The target is a probable 3-hydroxyisobutyrate dehydrogenase from Actinomycetes.

Target sequence: MTGTGKSASDVVIVGAARTPFGKLLGAMGASITHCGPAGTGQAVKACNNMILAVHQIVLSEALVLGERLGLDPQAFFDVVSNATGNSWALSVNAPIPGLVKGSPANRDFEPGFAATLMLEDLGLAMEAAEQTDTDTVLGRIAANQYAKFVEGGNGGKGFSAIIDQVRHS

Starting antibody Fv, with heavy (HC) and light (LC) chains each numbered sequentially: VH: EVQLVESGGGLVQPGGSLRLSCAASGFTVSDYRMHWVRQAPGKGLEWVASIYPRAGSTYYADSVKGRFTISADTSKNTAYLQMNSLRAEDTAVYYCARDLSEYLRGWLAYWGQGTLVTVSS VL: DIQMTQSPSSLSASVGDRVTITCRASQSIVDFLAWYQQKPGKAPKLLIYSADSLQSGVPSRFSGSRSGTDFTLTISSLQPEDFATYYCQQSFYLPLTFGQGTKVEIK

Predicted starting complex, target first:
Amino acid sequence: MTGTGKSASDVVIVGAARTPFGKLLGAMGASITHCGPAGTGQAVKACNNMILAVHQIVLSEALVLGERLGLDPQAFFDVVSNATGNSWALSVNAPIPGLVKGSPANRDFEPGFAATLMLEDLGLAMEAAEQTDTDTVLGRIAANQYAKFVEGGNGGKGFSAIIDQVRHS
Amino acid sequence: EVQLVESGGGLVQPGGSLRLSCAASGFTVSDYRMHWVRQAPGKGLEWVASIYPRAGSTYYADSVKGRFTISADTSKNTAYLQMNSLRAEDTAVYYCARDLSEYLRGWLAYWGQGTLVTVSS
Amino acid sequence: DIQMTQSPSSLSASVGDRVTITCRASQSIVDFLAWYQQKPGKAPKLLIYSADSLQSGVPSRFSGSRSGTDFTLTISSLQPEDFATYYCQQSFYLPLTFGQGTKVEIK
């Protein structure tokens, strides 16, 4: 049995962050002093969770708008989850009790994935954006909203609880 | 508990140089964005420069770009502003400031007492 | 650059008065707006961040609000220690920019 490529090549530690990729990974914490594929996973996670944060916030805004227009949340779910406005945030993690079995909203937002952890990933994404001169306007807005939410004492709630801030702002 | 103390201000002739220091305590300088903001006598506030040491990022107002250099020394927990080619319009009280938190950026929650720079023949 | 236009430039009011100061951004800054208080010979002090969030240790008589690109600082019942100059500041894009200031004088 031969491995695909040298197994040690993906874990070679160069110590100092001397390449553009290594510098980015160094900014994302001590565990990313690696130059190579290991640090790529943390970068992908930061990008994914920036997308997820924006999805969760905009979904919360749309749900609150729908409520104020008199839309039944179940009718909203039935239509939008089968339309182009669908996302993991809606179909799996909807922030309204009763829409999705097993979602945190059904248990007063007891976390799987806590708001403070979302904020940490947004912080890493914002550092990476600054270092690469990438203007992530929506990511920056999302990071600020989660920072306010956590500062307000909600860091221990599931990140979909952000809908409470949207509803009361 | 969080404290910022500026030093290094003084009287200097046009074309001269000064280095301002901002000694920090109660936090680690590399974890936060640090800023220099100045206020000319009787005037409003003007942002001068920012640094985020962990990311290695520096930013400058157009009025000082090419003449001023912001830096930090994590071993001394101190930020610096090297000011070269000074002009009369650089006369101001210079404040160093830190962001509210690691995540709440651009809101200057902590300020030093300021140090006066006078550029005059 | 984002210009911050602050008004009024000065005002006089009595203890107990409700005071409002406005700040307009030349383009959208969402809620990336701070308010500072500065007393003569002192450094600025952060009062409000993110348009409406009260900084720790700041009295609850201070509040901030936003309507589009218009921002308002309100002091619900002016106190003698509130005699100061107030600045708004945006942090949405560099350069960070400040309003020209509003001097609040107590009669």
């Amino acid at each position: 049995m031969t491995g695909t490529g040298k197994s040690a090549s993906d874990v070679v530690i160069v110590g100092a962050a001397r390449t553009p990729f290594g510098k980015l990974l160094g900014a994302m914490g001590a565990s990313i002093t690696h130059c190579g594929p290991a640090g790529t996973g943390q970068a992908v996670k930061a990008c994914n969770n920036m997308i997820l944060a924006v999805h969760q916030i905009v979904l919360s805004e749309a749900l609150v708008l729908g409520e104020r227009l008199g839309l039944d949340p179940q009718a909203f779910f039935d239509v939008v989850s089968n339309a182009t406005g669908n996302s993991w945030a809606l179909s799996v993690n909807a922030p309204i009790p009763g829409l999705v079995k097993g979602s945190p909203a059904n248990r007063d937002f007891e976390p799987g994935f806590a708001a403070t952890l979302m904020l940490e990933d947004l912080g890493l994404a914002m550092e990476a954006a600054e270092q690469t001169d990438t203007d992530t306007v929506l990511g920056r807005i999302a990071a600020n909203q989660y920072a306010k939410f956590v500062e307000g004492g909600n860091g221990g709630k599931g990140f979909s609880a952000i809908i409470d801030q949207v509803r009361h702002s | 508990e969080v404290q910022l103390v500026e030093s290094g201000g003084g009287l200097v002739q046009p074309g001269g140089s000064l280095r301002l220091s901002c000694a920090a305590s109660g936090f680690t300088v590399s974890d936060y964005r640090m800023h220099w903001v100045r206020q000319a006598p009787g005037k409003g506030l003007e942002w001068v420069a920012s640094i985020y040491p962990r990311a290695g990022s520096t930013y400058y107002a157009d009025s000082v770009k090419g003449r001023f250099t912001i830096s930090a020394d994590t071993s001394k927990n101190t930020a610096y502003l090297q000011m070269n080619s000074l002009r009369a319009e650089d006369t101001a009280v210079y404040y160093c400031a830190r962001d509210l938190s690691e995540y709440l950026r651009g809101w200057l929650a902590y300020w030093g007492q300021g140090t006066l720079v006078t550029v005059s023949s | 650059d984002i210009q911050m236009t602050q008004s009024p430039s000065s005002l006089s009011a009595s203890v107990g008065d409700r005071v409002t100061i406005t700040c307009r951004a030349s383009q959208s800054i969402v809620d990336f707006l701070a308010w500072y208080q500065q007393k003569p010979g002192k450094a600025p002090k952060l009062l409000i961040y993110s348009a409406d969030s009260l900084q720790s240790g700041v009295p609850s008589r201070f509040s901030g609000s936003r309507s589009g690109t218009d921002f308002t600082l309100t002091i619900s019942s002016l106190q003698p220690e509130d005699f100061a100059t107030y600045y708004c500041q945006q942090s949405f894009y560099l350069p960070l920019t400040f309003g020209q200031g509003t001097k609040v004088e107590i009669k």

All structures here are computed models, and all binding outcomes are predictions from them, not measurements.

## Round 1

Following HC Leu100Lys + Trp107Phe, the complex shows improved predicted binding. HC Leu100 has no consistent partner, whereas lysine lies against target Glu151 and forms a salt bridge, as the pose shifts. HC position 107 only grazes target Asn144 with either ring, so the new charge pair is the likelier cause. This design becomes the incumbent, the best so far and the base for further substitutions.

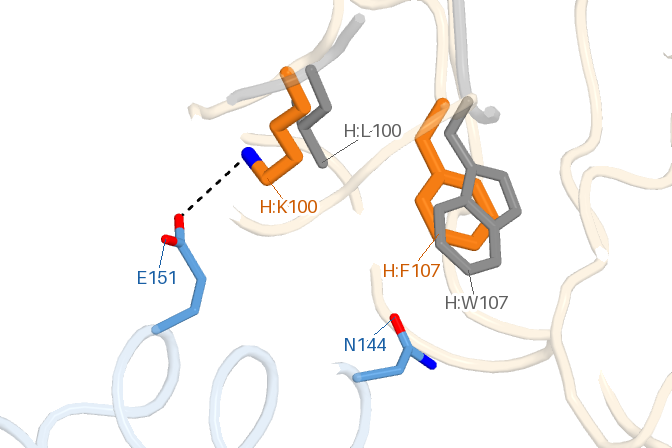
HC Leu100Lys + Trp107Phe near target Asn144 and Glu151, with old side chains gray, new ones orange and target residues blue. The close-ups each come from a single predicted structure, whose polar contacts are dashed; the text goes by what most predictions agree on, which may be fewer bonds.

## Round 2

Applied to the incumbent, HC Arg105Thr + LC Ser53Glu strongly disfavors predicted binding. HC Arg105 only brushes the target helix from Gly123 to Glu130, and LC Ser53 skims target Lys148. The variant cannot be placed reliably on the target, and these faint contacts do not explain why.

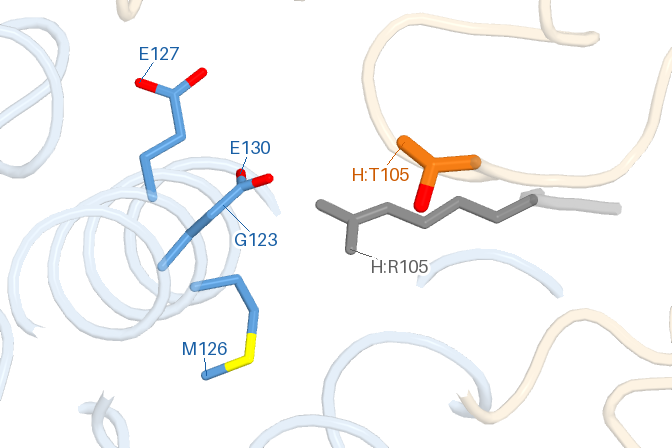
HC Arg105Thr beside target Gly123, Met126, Glu127 and Glu130.

## Round 3

Carrying HC Tyr52His + LC Asp31Gln + LC Phe92Gln, the binder is predicted to be severely impaired. HC Tyr52 makes little contact, but LC Asp31 bonds to target Asn144 and Lys148, and LC Phe92 rests against target Arg140 and Ile141. No dependable pose emerges, perhaps because a salt bridge and an aromatic surface disappear together.

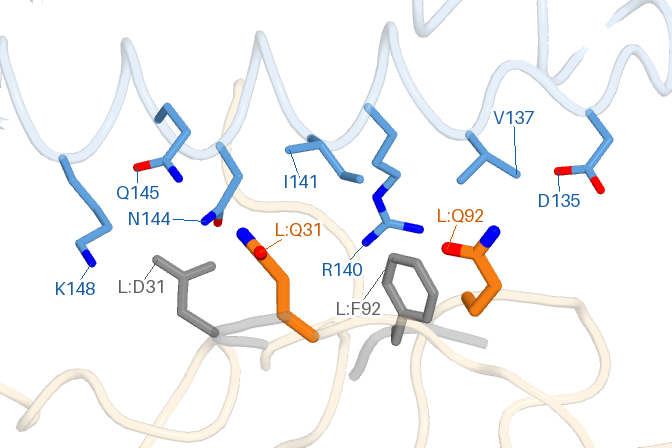
LC Phe92Gln + Asp31Gln near target Arg140, Ile141, Asn144 and Lys148.

## Round 4

The bottom line on HC Tyr52His + HC Tyr59Val + LC Asp31Thr + LC Asp52Gly is much poorer predicted binding. Both aspartates that pair with target Lys148 are gone, as is the tyrosine that hydrogen-bonds to target Glu130. Losing these polar anchors may be why the model finds no convincing arrangement.

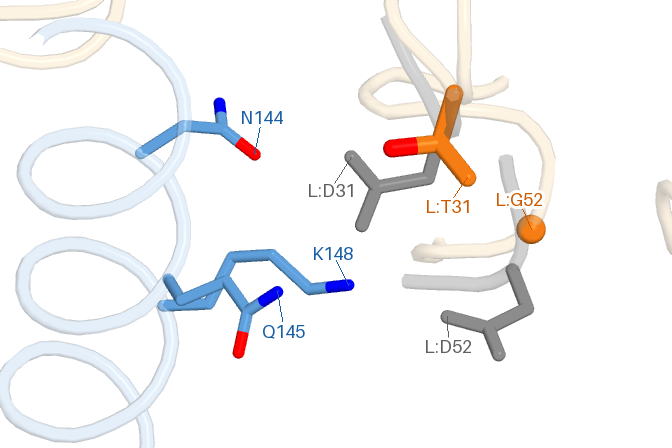
LC Asp31Thr + Asp52Gly facing target Asn144, Gln145 and Lys148.

## Round 5

The modelled effect of HC Arg54Gly + HC Arg105Ser + LC Phe32Leu + LC Tyr93Pro is sharply reduced target engagement. In the incumbent, HC Arg54 pairs with target Glu127, LC Phe32 covers target Ile141 and Asn144, and LC Tyr93 hydrogen-bonds to target Asp135. With all three replaced and the resulting pose uncertain, no single culprit stands out.

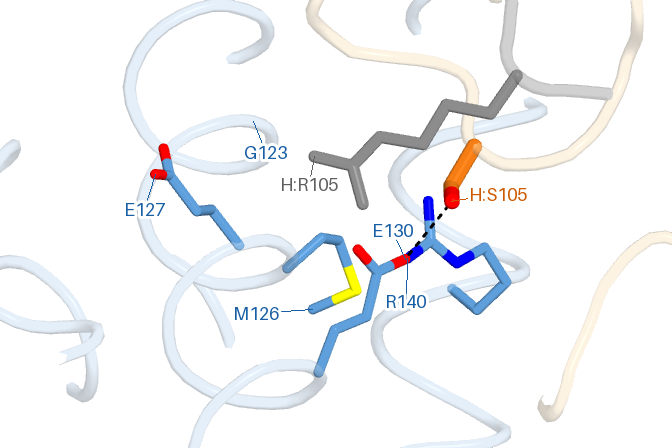
HC Arg105Ser near target Met126, Glu127, Glu130 and Arg140.

## Round 6

HC Ala55Val + HC Ser101Phe + HC Tyr103Phe + LC Tyr49Phe is a predicted improvement on this target. In a shifted pose, HC Val55 reaches target Gln131, and HC Phe101 covers target Ala147 where serine had no lasting contact. HC Phe103 stays against target Leu119 and Gly123, while LC Phe49, a framework residue, settles against target Glu151. Added nonpolar surface plausibly tightens the fit, and all four substitutions carry forward.

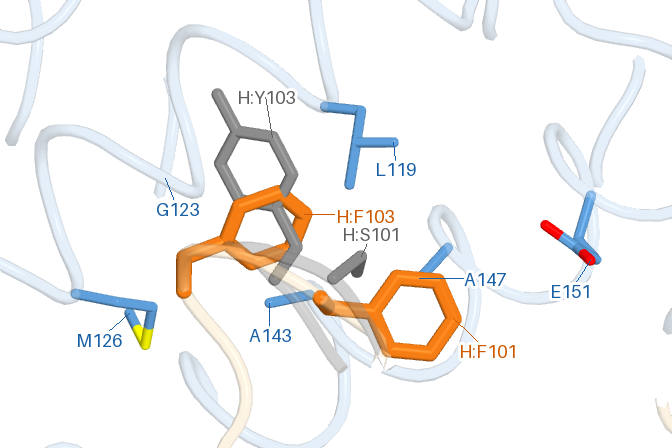
HC Tyr103Phe + Ser101Phe near target Leu119, Gly123 and Ala147, with the old binder overlaid on the new pose.

## Round 7

Following HC Tyr52His + Pro53Leu + Ser57Thr, computed binding improves. HC Thr57 keeps serine's contact with target Glu130 and adds a hydrogen bond, while HC Tyr59 loses its own as the pose moves. HC His52 touches that glutamate less than tyrosine did, and HC position 53 stays off the target. These trades do not clearly explain the gain. All three join the incumbent, so histidine alone is unlikely to account for rounds 3 and 4.

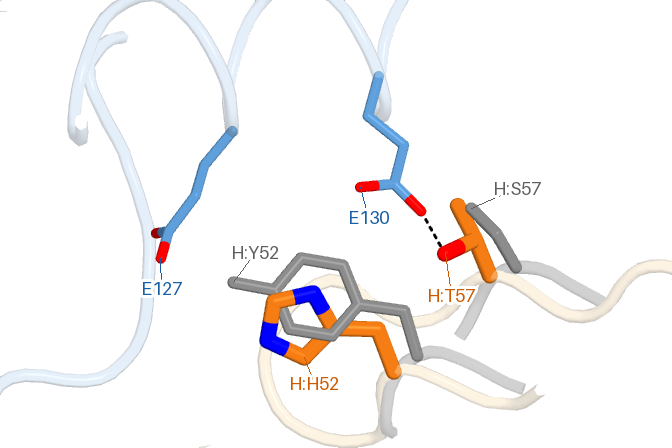
HC Tyr52His + Ser57Thr beside target Glu127 and Glu130.

## Round 8

Applied to the incumbent, HC Arg105Ile + LC Phe49Tyr + LC Phe92Trp is predicted to be roughly binding-neutral. Isoleucine removes a positive charge near target Arg140. Tryptophan keeps the backbone hydrogen bond to that arginine and spreads onto target Val137 and Ile141. LC Tyr49, however, loosens contact with target Glu151 in the shifted pose, possibly offsetting these gains. The incumbent stays.

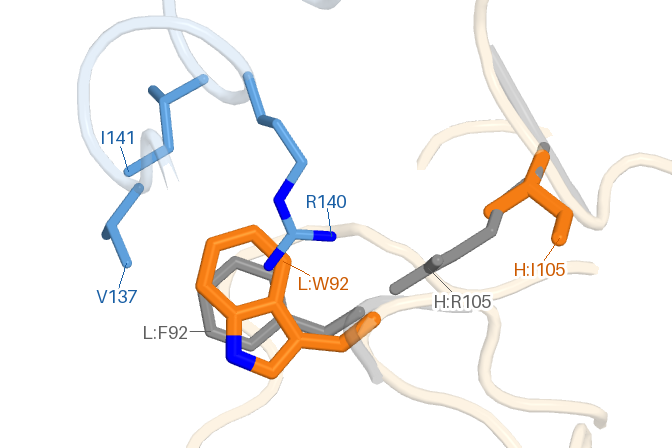
LC Phe92Trp + HC Arg105Ile near target Val137, Arg140 and Ile141.

## Round 9

Carrying HC Glu102Ser + HC Arg105Ile + LC Phe49Tyr + LC Phe92Trp, the binder improves on the incumbent in predicted binding. Only HC Glu102Ser separates this variant from round 8, so it earns the credit in this background. Glutamate sat close to target Glu127, and serine hydrogen-bonds to it, probably replacing repulsion with attraction. LC Trp92 again makes its broader contact, and this time LC Tyr49 holds against target Glu151. All four are kept.

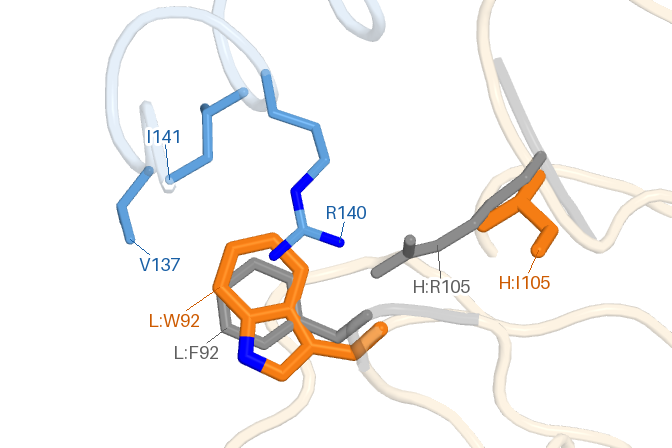
LC Phe92Trp + HC Arg105Ile with target Val137, Arg140 and Ile141.

## Round 10

The verdict on HC Phe107Met + LC Phe32Pro is far poorer predicted binding. HC position 107 remains marginal. LC Phe32, though, lies across target Arg140, Ile141 and Asn144, and proline keeps none of those contacts. LC Tyr93 also loses its hydrogen bond to target Asp135. The missing LC ring is the likely cause, and proline may strain the loop too.

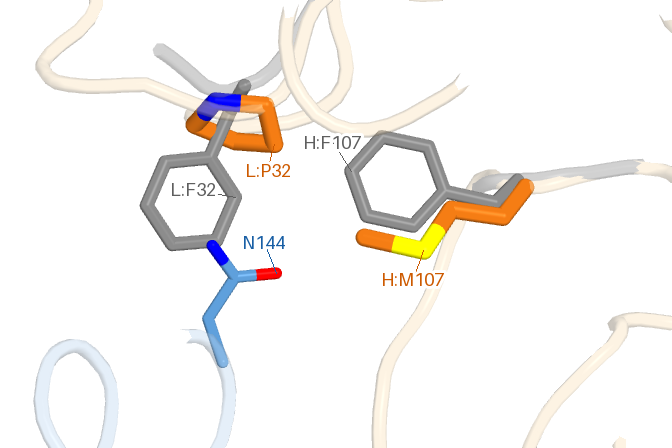
LC Phe32Pro + HC Phe107Met near target Asn144, with the old binder overlaid on the new pose.

## Round 11

With HC His52Lys + HC Phe103Lys + LC Asp31Ser + LC Asp52Glu, modelled engagement falls far below the incumbent's. HC Phe103 occupies a nonpolar patch of target Leu119, Gly123, Ala143 and Ala147, presumably a poor home for lysine's charge. Serine also cannot reproduce LC Asp31's salt bridge to target Lys148. The new pose is too uncertain to check either idea.

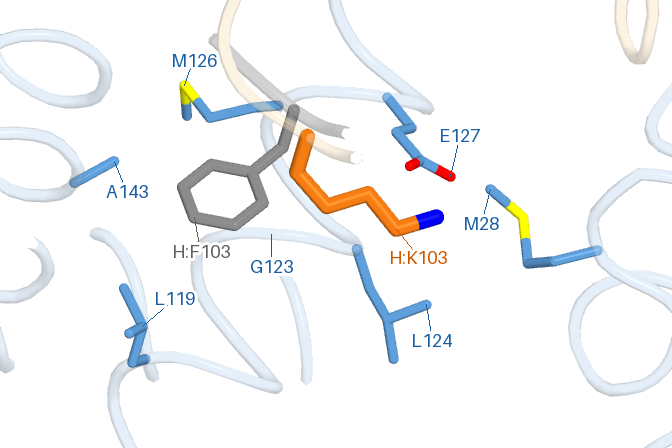
HC Phe103Lys near target Leu119, Gly123 and Ala143, with the variant overlaid on the earlier pose.

## Round 12

HC Phe103Tyr + HC Leu104Asp + LC Ser53Asn + LC Trp92Leu amounts to a large predicted impairment. HC Asp104 gains a salt bridge to target Arg140 but gives up leucine's fit against target Ala143 and Asn144. LC Leu92 keeps the backbone hydrogen bond and loses tryptophan's broad contact. A new charge pair apparently cannot repay the lost packing.

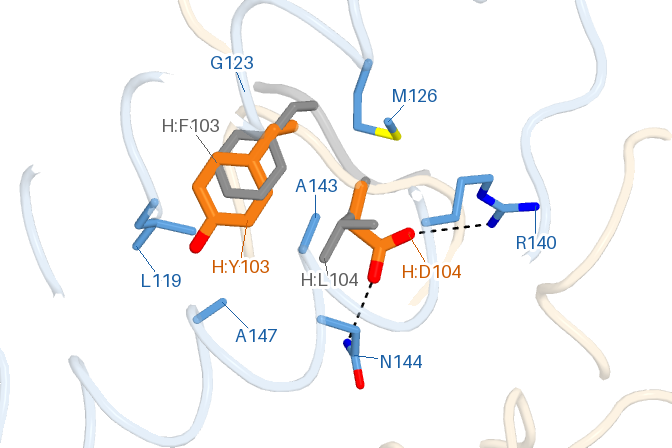
HC Phe103Tyr + Leu104Asp near target Leu119, Arg140, Ala143 and Asn144.

## Round 13

Following HC Phe101Trp + LC Phe32Gly + LC Ser53Asp, the complex shows greatly impaired predicted binding. HC Trp101 retains target Ala147 but loses Glu151, and LC Asp53 adds a salt bridge to target Lys148. Glycine gives up all of LC Phe32's contacts, echoing round 10 and again suggesting that this ring matters.

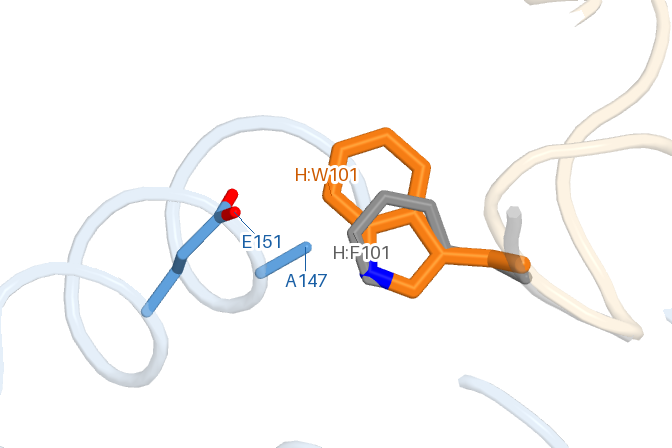
HC Phe101Trp beside target Ala147 and Glu151.

## Round 14

Applied to the incumbent, HC Lys100Gly + HC Phe103Gln + LC Val30Tyr + LC Asp31Val heavily disfavors computed binding. The salt bridges from HC Lys100 to target Glu151 and from LC Asp31 to target Lys148 vanish, and HC Gln103 covers only part of the nonpolar patch. These losses seem to outweigh LC Tyr30's new reach to target Val137.

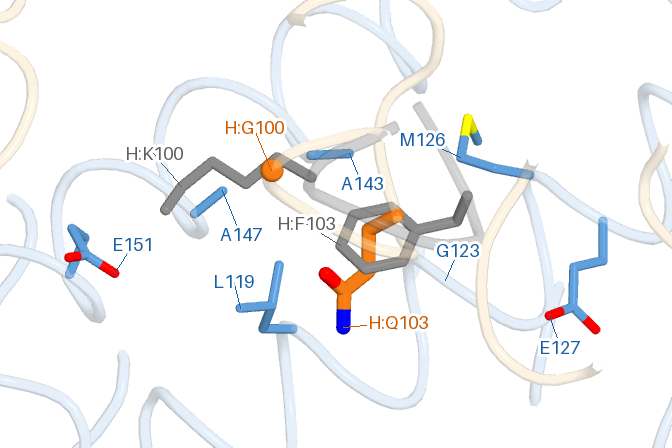
HC Phe103Gln + Lys100Gly near target Leu119, Gly123, Ala147 and Glu151.

## Round 15

Carrying HC Tyr59Asn + HC Leu104His + LC Val30Ala + LC Asp52Tyr, the design is expected to bind far worse. HC His104 gains a hydrogen bond to target Asn144 in a shifted pose. The other substitutions surrender a hydrogen bond to target Glu130, contact with Ile141 and a salt bridge to Lys148, so the damage is probably cumulative.

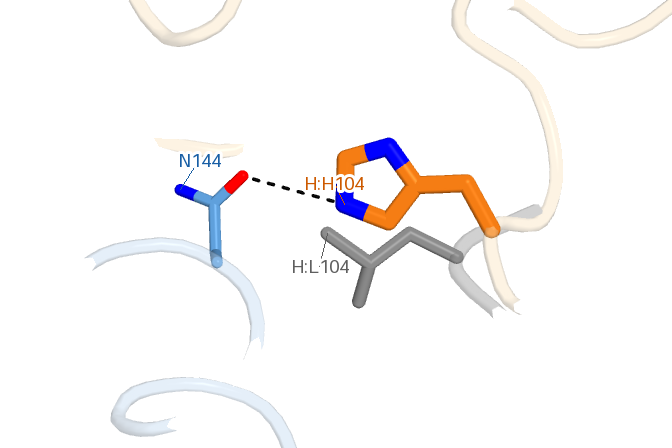
HC Leu104His beside target Asn144, with the old binder overlaid on the new pose.

## Round 16

The upshot of HC Phe101Lys + HC Phe103Met + LC Ser50Glu + LC Asp52Gln is much poorer predicted binding. Both rings over target Ala147 go, along with LC Asp52's charge and the small serine that hydrogen-bonds to target Asn144. No trustworthy pose results, and any of these changes could contribute.

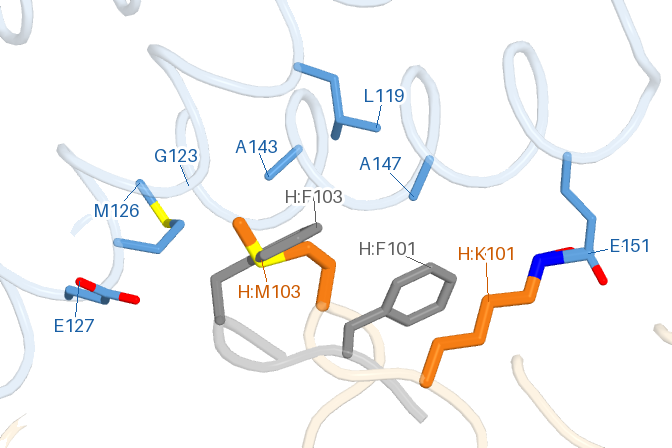
HC Phe103Met + Phe101Lys near target Leu119, Gly123, Ala147 and Glu151.

## What the predictions favor

The round 9 design is the best overall, with far better predicted binding than the start.

Final sequence: VH: EVQLVESGGGLVQPGGSLRLSCAASGFTVSDYRMHWVRQAPGKGLEWVASIHLRVGTTYYADSVKGRFTISADTSKNTAYLQMNSLRAEDTAVYYCARDKFSFLIGFLAYWGQGTLVTVSS VL: DIQMTQSPSSLSASVGDRVTITCRASQSIVDFLAWYQQKPGKAPKLLIYSADSLQSGVPSRFSGSRSGTDFTLTISSLQPEDFATYYCQQSWYLPLTFGQGTKVEIK

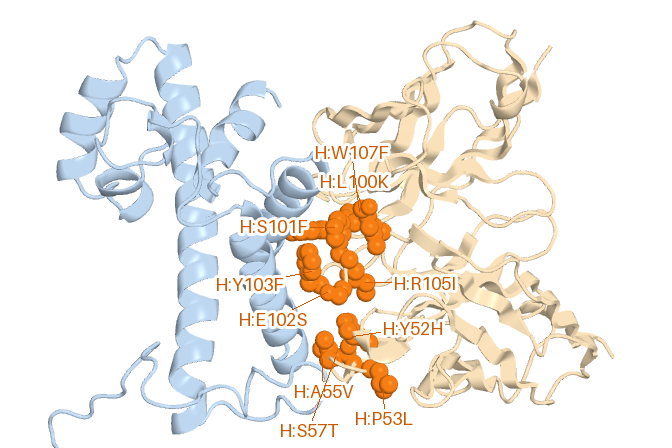
The final complex, with the target pale blue, the binder pale orange and side chains that differ from the start as orange spheres.

The predictions favor hydrophobic side chains against the target's helices. HC Phe101, Phe103 and Leu104 cover the surface around target Leu119, Gly123, Ala143 and Ala147. LC Phe32 and an aromatic residue at LC position 92 cover target Arg140 and Ile141.

Around these, they favor complementary charges: HC Lys100 for target Glu151, LC Asp31 and Asp52 for target Lys148, and HC Arg54 and Arg33 for target Glu127 and Glu130. Neutral hydrogen-bonding side chains complete the fit, with HC Ser102 at target Glu127, HC Thr57 and Tyr59 at target Glu130, LC Ser50 at target Asn144 and LC Tyr93 at target Asp135.

They disfavor an acid beside target Glu127, charges on the nonpolar patch, loss of the contacting aromatic rings and removal of the aspartates facing target Lys148. Most of these preferences are inferred from grouped substitutions, so they are firmer as a pattern than at any single position.